# Mutating a nanobody against the flagellar protein FliT

A glutamate projects from a helix of the *Thalassomonas* flagellar protein FliT, offering its carboxylate to a binder's hydrogen-bond donors. Beside it runs a strip of leucine, isoleucine and alanine, with a glutamine and a lysine farther along. The binder considered here is a 112-residue nanobody.

Target sequence: MTTEPMQMSAPDLKQELLALIALSEEMLAIAQEEEIDVNLLAEKEQQRSAGVQHFFQAYDKSAYQTEKQLLSTLQQLDRQILTRCNEYKQTVADQLIGFKKNQKAVNAYKGK

Starting nanobody: EVQLVESGGGLVQAGGSLRLSCVASGINFKYSLFAWYRQPPGNERDWVATITITTKEYADSVKGRFTVSRDNAKNTLYLQMNSLEPEDTATYYCWDNNKKIWGQGTLVTVSS

Modelled complex:
Amino acid sequence: MTTEPMQMSAPDLKQELLALIALSEEMLAIAQEEEIDVNLLAEKEQQRSAGVQHFFQAYDKSAYQTEKQLLSTLQQLDRQILTRCNEYKQTVADQLIGFKKNQKAVNAYKGK
Amino acid sequence: EVQLVESGGGLVQAGGSLRLSCVASGINFKYSLFAWYRQPPGNERDWVATITITTKEYADSVKGRFTVSRDNAKNTLYLQMNSLEPEDTATYYCWDNNKKIWGQGTLVTVSS
Repeated sequence: MTTEPMQMSAPDLKQELLALIALSEEMLAIAQEEEIDVNLLAEKEQQRSAGVQHFFQAYDKSAYQTEKQLLSTLQQLDRQILTRCNEYKQTVADQLIGFKKNQKAVNAYKGK
Repeated sequence: EVQLVESGGGLVQAGGSLRLSCVASGINFKYSLFAWYRQPPGNERDWVATITITTKEYADSVKGRFTVSRDNAKNTLYLQMNSLEPEDTATYYCWDNNKKIWGQGTLVTVSS
């Protein structure tokens, strides 16, 4: 009987997936703000990416295939985060187009 | 600083019910993954239930009898325990996965 290197009970596969779900839920909340804190979101994405890498290094398909529901939830959250980030990116792009329009008008006025 | 304080443990007869509370003090309660664990006398700490914003998961041994819930306004995590069995006798701990901290525990004793 061996205890893994963690001194409390080692997180099992399900607990690692739930931790990634919780991190994704936090990321989605950050992404849903009117103005996204992109530095905080990037920090959380780095954490999530490391956790996903660890998960698939630690467990193979035979171990995690019983948790298809939790994996599906994780994928759904990832899609929602991506959708919101794309919407935010489009909002910033639209604002930039408006800025260029205003600057062009100012430059036309000053060139005369 | 996050602190977790469990309460609501006690002596109960088999078939009875108890409700445990875990009050968290600190920031970020809303996004934290919280879990209940239990440690039977002389044994390792066993996972009981986990709650995120959208997801609740239970150990097979308690599914259908225990319900985890949270009240974000009160920074309080709950475990409703119904149809208690002597095998449920343990010290129950709450766990904040984001801060990696345990509460001090509350003892539940289920007598036949």

Residues are numbered sequentially along each chain, not by an antibody scheme. Every structure and every verdict on binding below comes from computation, not experiment.

In the starting model, the nanobody's CDR2 loop gathers around that glutamate, the target's Glu25, making hydrogen bonds through Thr52, Thr54 and the backbone. CDR1 lies along the same helix, and the nanobody's framework residue Trp47 rests against the target's Lys14 and Gln15. Each mutant is built from the best design so far and compared with it.

## Thr54Val and Trp95Tyr

Thr54 in CDR2 hydrogen-bonds to the target's Glu25 through both side chain and backbone, while Trp95 in CDR3 has no stable target contact. The mutant is predicted to be deleterious. Val54 keeps the backbone bond but has a methyl in place of the hydroxyl, and the lost side-chain bond is the likely cost. Tyr95 also makes no stable contact.

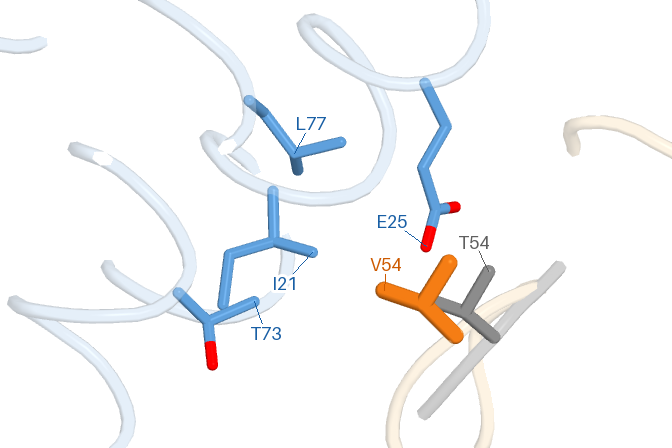
Thr54Val near the target's Ile21 and Glu25, with the old side chain gray, the new one orange and target residues blue. Each close-up shows one of several predicted models, with close polar atoms joined by dashes; the text counts only contacts that most of the models share.

## Glu57Asp and Trp95Phe

Glu57 in CDR2 forms a salt bridge with the target's Lys14 and lies against Leu18 and Leu70. Shortening it, together with Trp95Phe away from the interface, gives much lower predicted affinity. Asp57 retains the salt bridge but reaches neither leucine, suggesting that length matters as well as charge. An indirect effect of Phe95 remains possible.

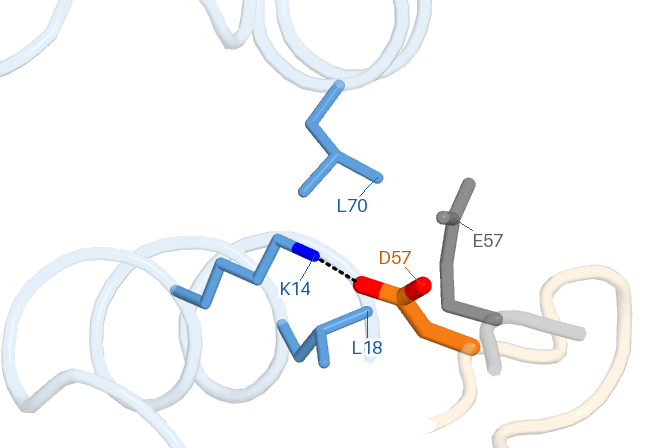
Glu57Asp with the target's Lys14, Leu18 and Leu70.

## Thr52Phe and Thr54His

Both threonines hydrogen-bond to the target's Glu25, and Thr52 also touches Ala22. Replacing them with rings is predicted to be strongly deleterious. No reliable binding arrangement emerges, plausibly because the rings crowd the helix and remove the hydroxyls that held the carboxylate.

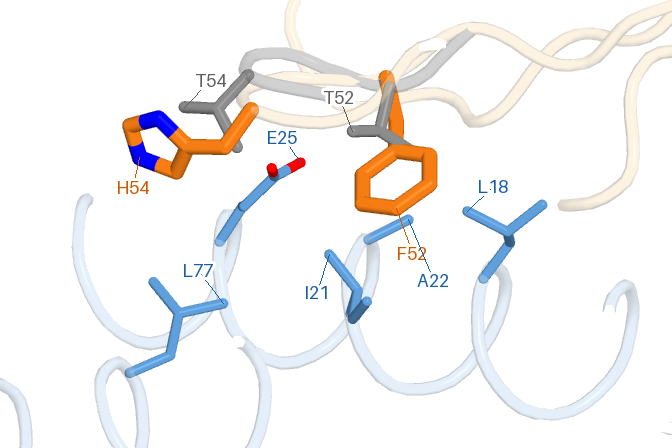
Thr52Phe and Thr54His laid onto the earlier pose, near the target's Ala22 and Glu25.

## Leu33Ile and Thr54Asn

Leu33 in CDR1 covers the target's Leu18, Ala19 and Ala22, and Thr54 bonds to Glu25. Predicted affinity is far lower, and the nanobody cannot be placed with confidence. Isoleucine branches closer to the backbone than leucine, and asparagine holds its donor farther out than threonine, so either could spoil the fit.

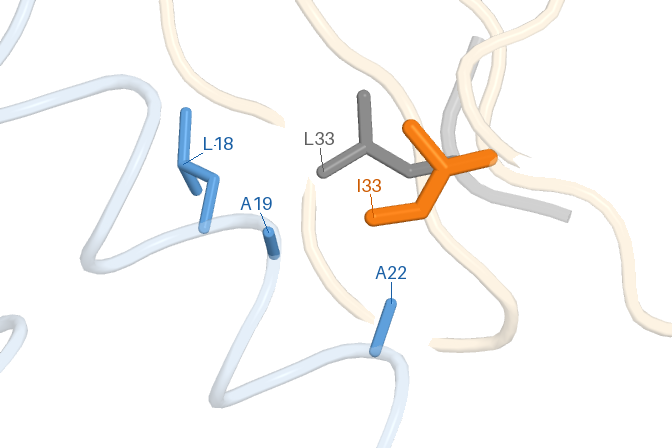
Leu33Ile beside the target's Leu18, Ala19 and Ala22.

## Thr50Asp and Thr52Asn

Thr50 in CDR2 hydrogen-bonds to the target's Gln15 and touches Leu18, while Thr52 meets Ala22 and Glu25. This pair is predicted to be highly deleterious, leaving no dependable model of the complex. A charge beside the target's leucine may be costly, as may the altered geometry at Glu25.

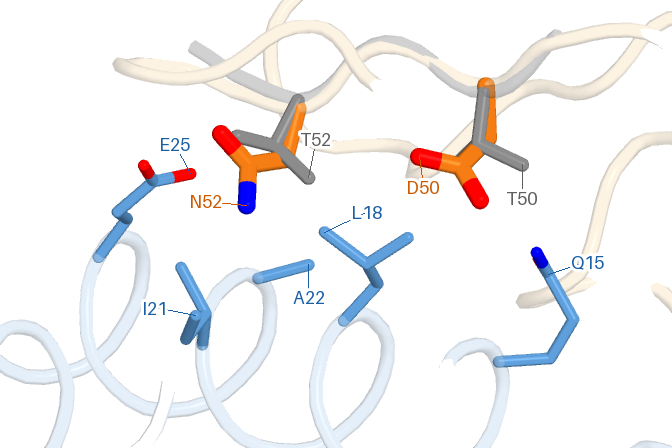
Thr50Asp and Thr52Asn laid onto the earlier pose, near the target's Gln15, Leu18 and Glu25.

## Tyr31Lys and Trp95Tyr

Tyr31 in CDR1 rests on the target's Glu26 and Ala29, whereas Trp95 has no steady partner. The mutant has much lower predicted affinity and no trustworthy pose. Lysine might seem suited to a nearby glutamate, but it lacks the ring's broad surface. The share due to Tyr95 is unknown.

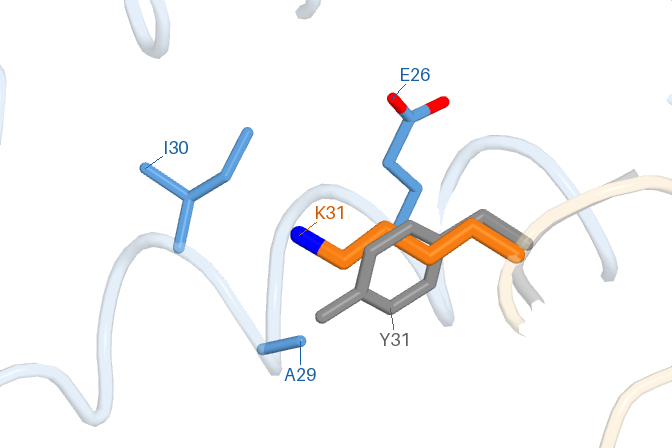
Tyr31Lys laid onto the earlier pose, beside the target's Glu26 and Ala29.

## Ile53Val and Asn98Lys

Ile53 in CDR2 touches the target's Glu25 and bonds to it through the backbone, and Asn98 in CDR3 only grazes Glu26. The mutations are predicted to be beneficial, and both are carried forward. Val53 preserves the old contacts, while Lys98 forms a salt bridge with the target's Glu26. That charge pair is the likelier source of the gain, although neither mutation is tested alone.

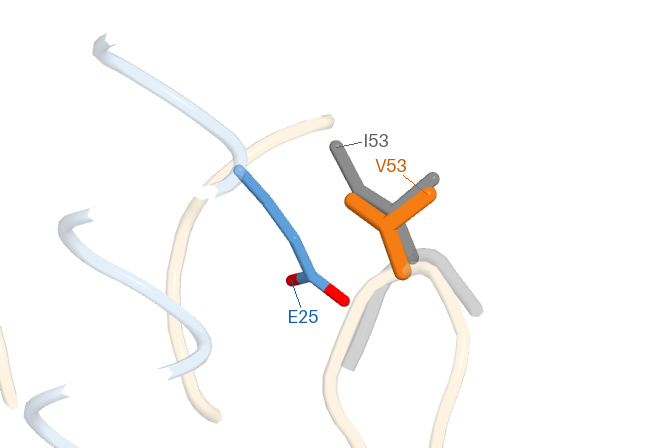
Ile53Val beside the target's Glu25.

## Tyr31Met and Glu57Val

Tyr31 covers the target's Glu26 and Ala29, and Glu57 pairs with Lys14 while touching Leu18. Predicted affinity is lower. Met31 touches the target's Glu25 and Glu26 but leaves Ala29, and Val57 meets Leu18 and Leu70 but cannot form a salt bridge. New contacts with the target's Met6 and Ser9 apparently fail to offset these losses and others at Ala19 and Ala22.

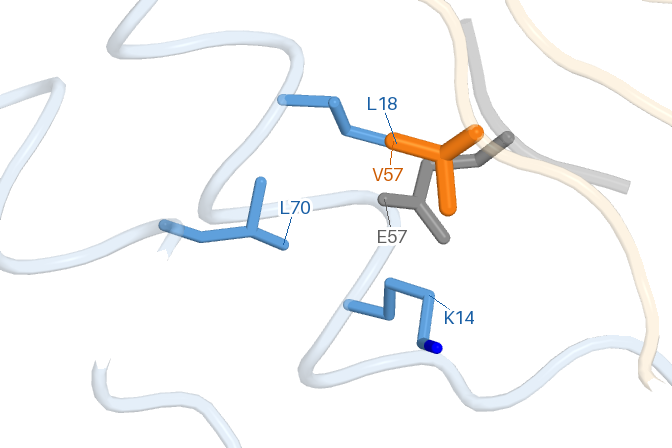
Glu57Val with the target's Lys14, Leu18 and Leu70.

## Leu33Ile and Lys98Ile

Leu33 sits on the target's Leu18 and Ala19, and Lys98 pairs with Glu26. Isoleucine at both positions is predicted to be severely deleterious, with no convincing placement on the target. Ile98 cannot form the salt bridge, and Ile33 may again fit the helix poorly.

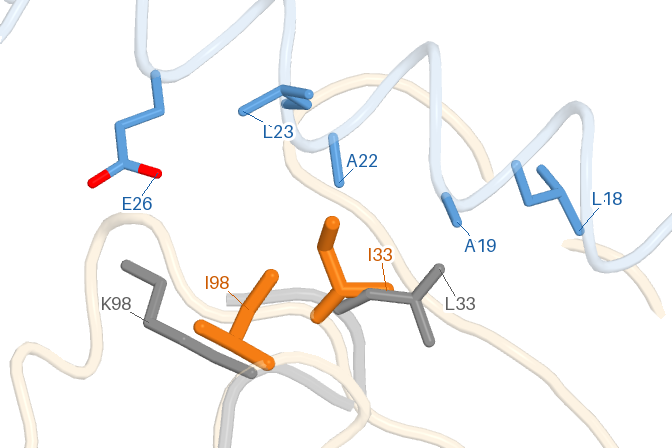
Leu33Ile and Lys98Ile laid onto the earlier pose, near the target's Leu18, Ala19 and Glu26.

## Ala35Leu and Thr50Gly

Ala35 in CDR1 makes no lasting target contact, while Thr50 bonds to the target's Gln15 and touches Leu18. Predicted affinity is higher, so this mutant becomes the best design so far. Gly50 gives up the hydrogen bond, but Leu35 now lies against the target's Gln15, and the nanobody's framework Tyr37 hydrogen-bonds to it. Tyr31 and Thr52 also gain contacts, with the target's Glu25 and Ile21 respectively. Removing one side chain may make room for the other, letting the surfaces settle together.

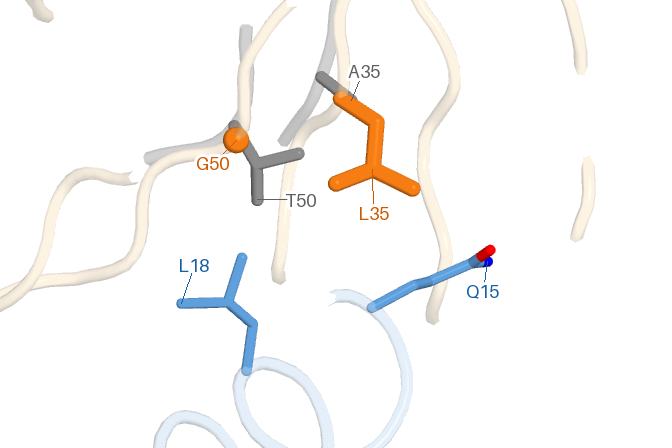
Ala35Leu and Thr50Gly with the target's Gln15 and Leu18.

## Thr52Phe and Lys98Asn

Thr52 touches the target's Leu18, Ile21 and Ala22 and bonds to Glu25, while Lys98 pairs with Glu26. The mutant is predicted to be strongly deleterious. The nanobody moves to a different pose, with Phe52 against the target's Lys89 and Val92, and Asn98 brushing Val38 and Tyr88. Because the starting design has Asn98 and occupies the original site, the bulky ring is the likelier cause.

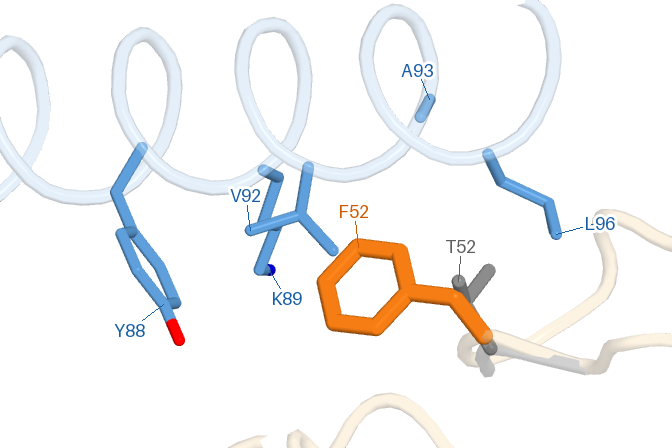
Thr52Phe near the target's Lys89 and Val92, with the earlier binder laid onto the new pose.

## Thr55Val and Lys100Gln

Thr55 in CDR2 lies against the target's Leu18 and Ile21, and Lys100 in CDR3 has no stable target contact. This pair is predicted to be beneficial and is kept. Val55 touches the same residues, Gln100 stays clear of the target, and Thr52 loses contact with the target's Ile21. The contacts alone do not explain the gain, but exchanging a hydroxyl for a methyl plausibly suits these hydrophobic neighbors.

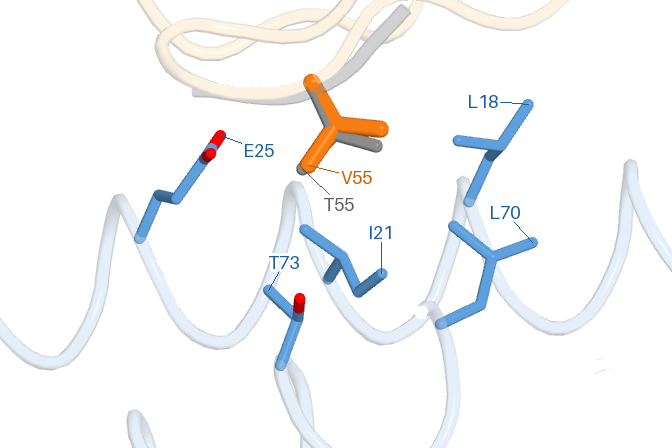
Thr55Val among the target's Leu18, Ile21 and Leu70.

## Leu33Gln and Gly50Thr

Leu33 covers the target's Leu18 and Ala19, and Gly50 scarcely reaches Leu18. Predicted affinity is much lower. Gln33 touches the same residues, now with a polar amide. Thr50 recovers its hydrogen bond to the target's Gln15, but the nanobody's Tyr37 loses its own. Restoring an old contact thus need not help once its surroundings have changed.

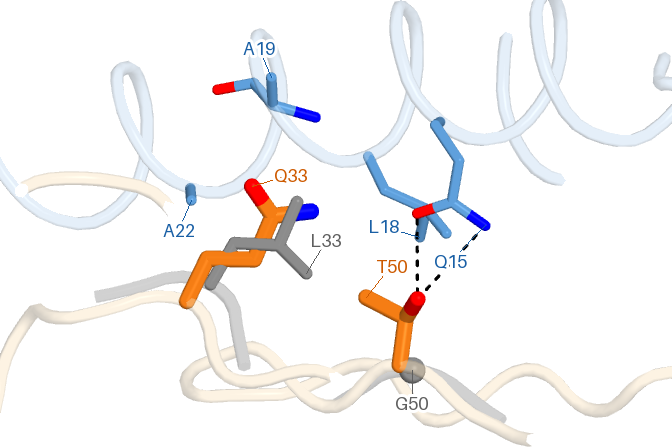
Leu33Gln and Gly50Thr with the target's Gln15, Leu18 and Ala19.

## Leu33Gln and Asn97Gly

Here the mutation of Leu33, over the target's Leu18 and Ala19, accompanies one at Asn97 in CDR3, which just brushes Ala19. The combination is predicted to be deleterious. Gly97 makes no steady contact, while Gln33 keeps both neighbors and adds a hydrogen bond to the backbone of the target's Gln15. That bond may not repay the cost of burying an amide. Lys98 also approaches the target's like-charged Lys44.

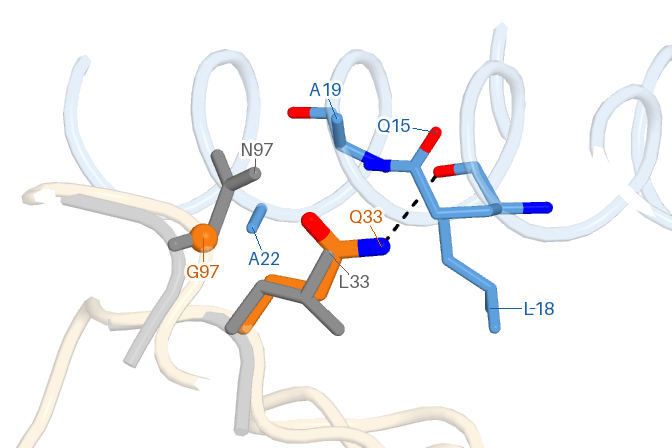
Leu33Gln and Asn97Gly near the target's Gln15, Leu18 and Ala19.

## Asn28Ser and Leu33Gln

Asn28 in CDR1 makes only glancing contact with the target's Glu26, and Leu33 rests on Leu18 and Ala19. Far lower affinity is predicted for this mutant. Ser28 has no stable partner, while Gln33 again bonds to the backbone of the target's Gln15 and Lys98 again nears its Lys44. Gln33 has now fared poorly with three different companions, which points to a preference for a nonpolar side chain.

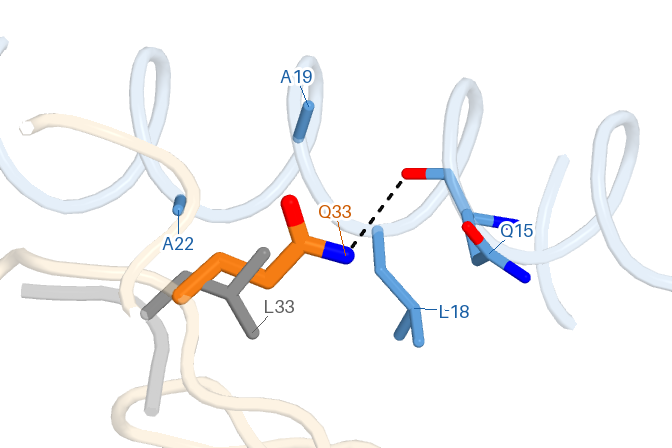
Leu33Gln beside the target's Gln15, Leu18 and Ala19.

## Leu33Thr and Val53Ile

Leu33 spans the target's Leu18 and Ala19, and Val53 touches Glu25 and bonds to it through the backbone. The mutations are predicted to be highly deleterious. Ile53 keeps those contacts. Thr33 touches the target's Leu18 and bonds to its backbone but misses Ala19, and Tyr31 loses the target's Glu25. A short polar residue probably covers this patch too poorly.

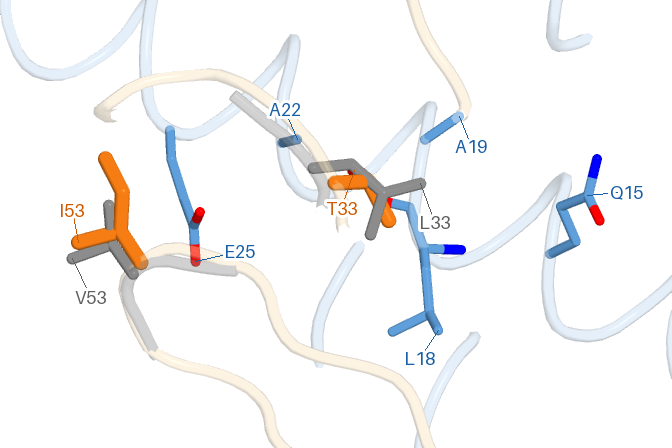
Leu33Thr and Val53Ile with the target's Leu18, Ala19 and Glu25.

## Thr52Arg and Asn97Trp

Thr52 fits against the target's Leu18 and Ala22 while bonding to Glu25, and Asn97 lightly touches Ala19. Predicted affinity is far lower, and no credible pose results. Arginine could in principle pair with the glutamate, but it is probably too long for this space. Tryptophan may add to the crowding.

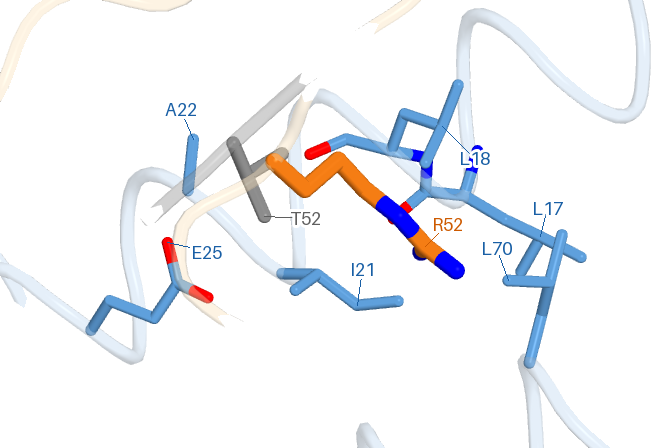
Thr52Arg laid onto the earlier pose, near the target's Leu18, Ala22 and Glu25.

## Tyr31Gly and Gly50Pro

Tyr31 spreads over the target's Glu25, Glu26 and Ala29, whereas Gly50 hardly meets Leu18. This mutant is predicted to be severely deleterious. Gly31 only skims the target's Ala22 and Glu26. Pro50 gains contact with its Leu18, but Glu57 loses its Leu70. The missing ring and the constraint proline places on the backbone are both plausible causes.

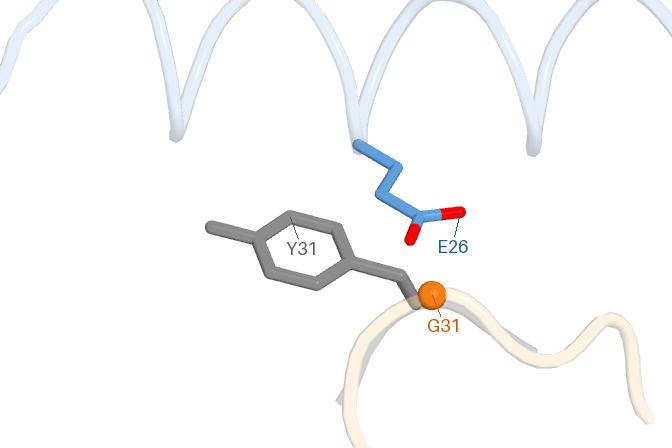
Tyr31Gly beside the target's Glu26, with the earlier binder laid onto the new pose.

## Tyr31Phe and Leu33Phe

Tyr31 lies across the target's Glu25, Glu26 and Ala29, and Leu33 across Leu18 and Ala19. With phenylalanine at both positions, predicted affinity is much lower. Each ring touches the same residues as its predecessor, so the contacts offer no explanation. Extra bulk at position 33 or the missing hydroxyl at position 31 could be responsible.

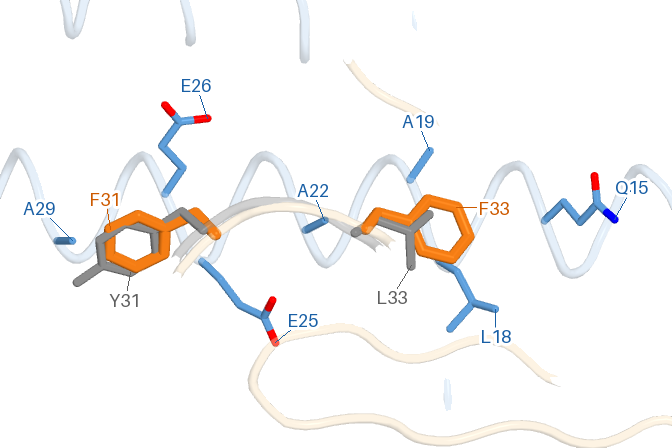
Tyr31Phe and Leu33Phe along the target's Leu18, Ala19, Glu25, Glu26 and Ala29.

## The best design overall

The best design combines Ala35Leu, Thr50Gly, Ile53Val, Thr55Val, Asn98Lys and Lys100Gln. Its predicted affinity is much higher than that of the starting nanobody, and its interface is modelled with confidence.

Final nanobody: EVQLVESGGGLVQAGGSLRLSCVASGINFKYSLFLWYRQPPGNERDWVAGITVTVKEYADSVKGRFTVSRDNAKNTLYLQMNSLEPEDTATYYCWDNKKQIWGQGTLVTVSS

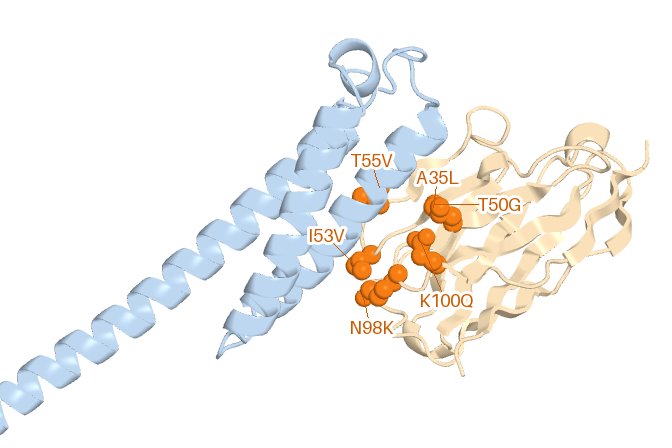
The final complex, with the target pale blue, the binder pale orange and side chains that differ from the start shown as orange spheres.

## What FliT asks of a binder

Because the mutations come in pairs, preferences at single positions are inferences. At the target's Glu25, the predictions favor small hydroxyl donors, Thr52 and Thr54, supported by backbone hydrogen bonds from binder positions 53 and 54. Over the target's Leu18, Ala19 and Ile21, they favor medium-sized aliphatic side chains, namely Leu33 and Val55. The target's Gln15 is best served by the binder's Leu35 and Tyr37, with Gly50 leaving room.

At the ends of the site, the predictions favor complementary charges with enough reach: the binder's Lys98 for the target's Glu26, and the binder's Glu57 for the target's Lys14, where it also touches Leu18 and Leu70. Tyr31 remains the preferred cover for the target's Glu25, Glu26 and Ala29.

The predictions disfavor bulky residues at binder position 52, loss of the hydroxyl at 54, and a shorter or uncharged residue at 57. They also disfavor polar, beta-branched or aromatic replacements for Leu33, even those that add a hydrogen bond.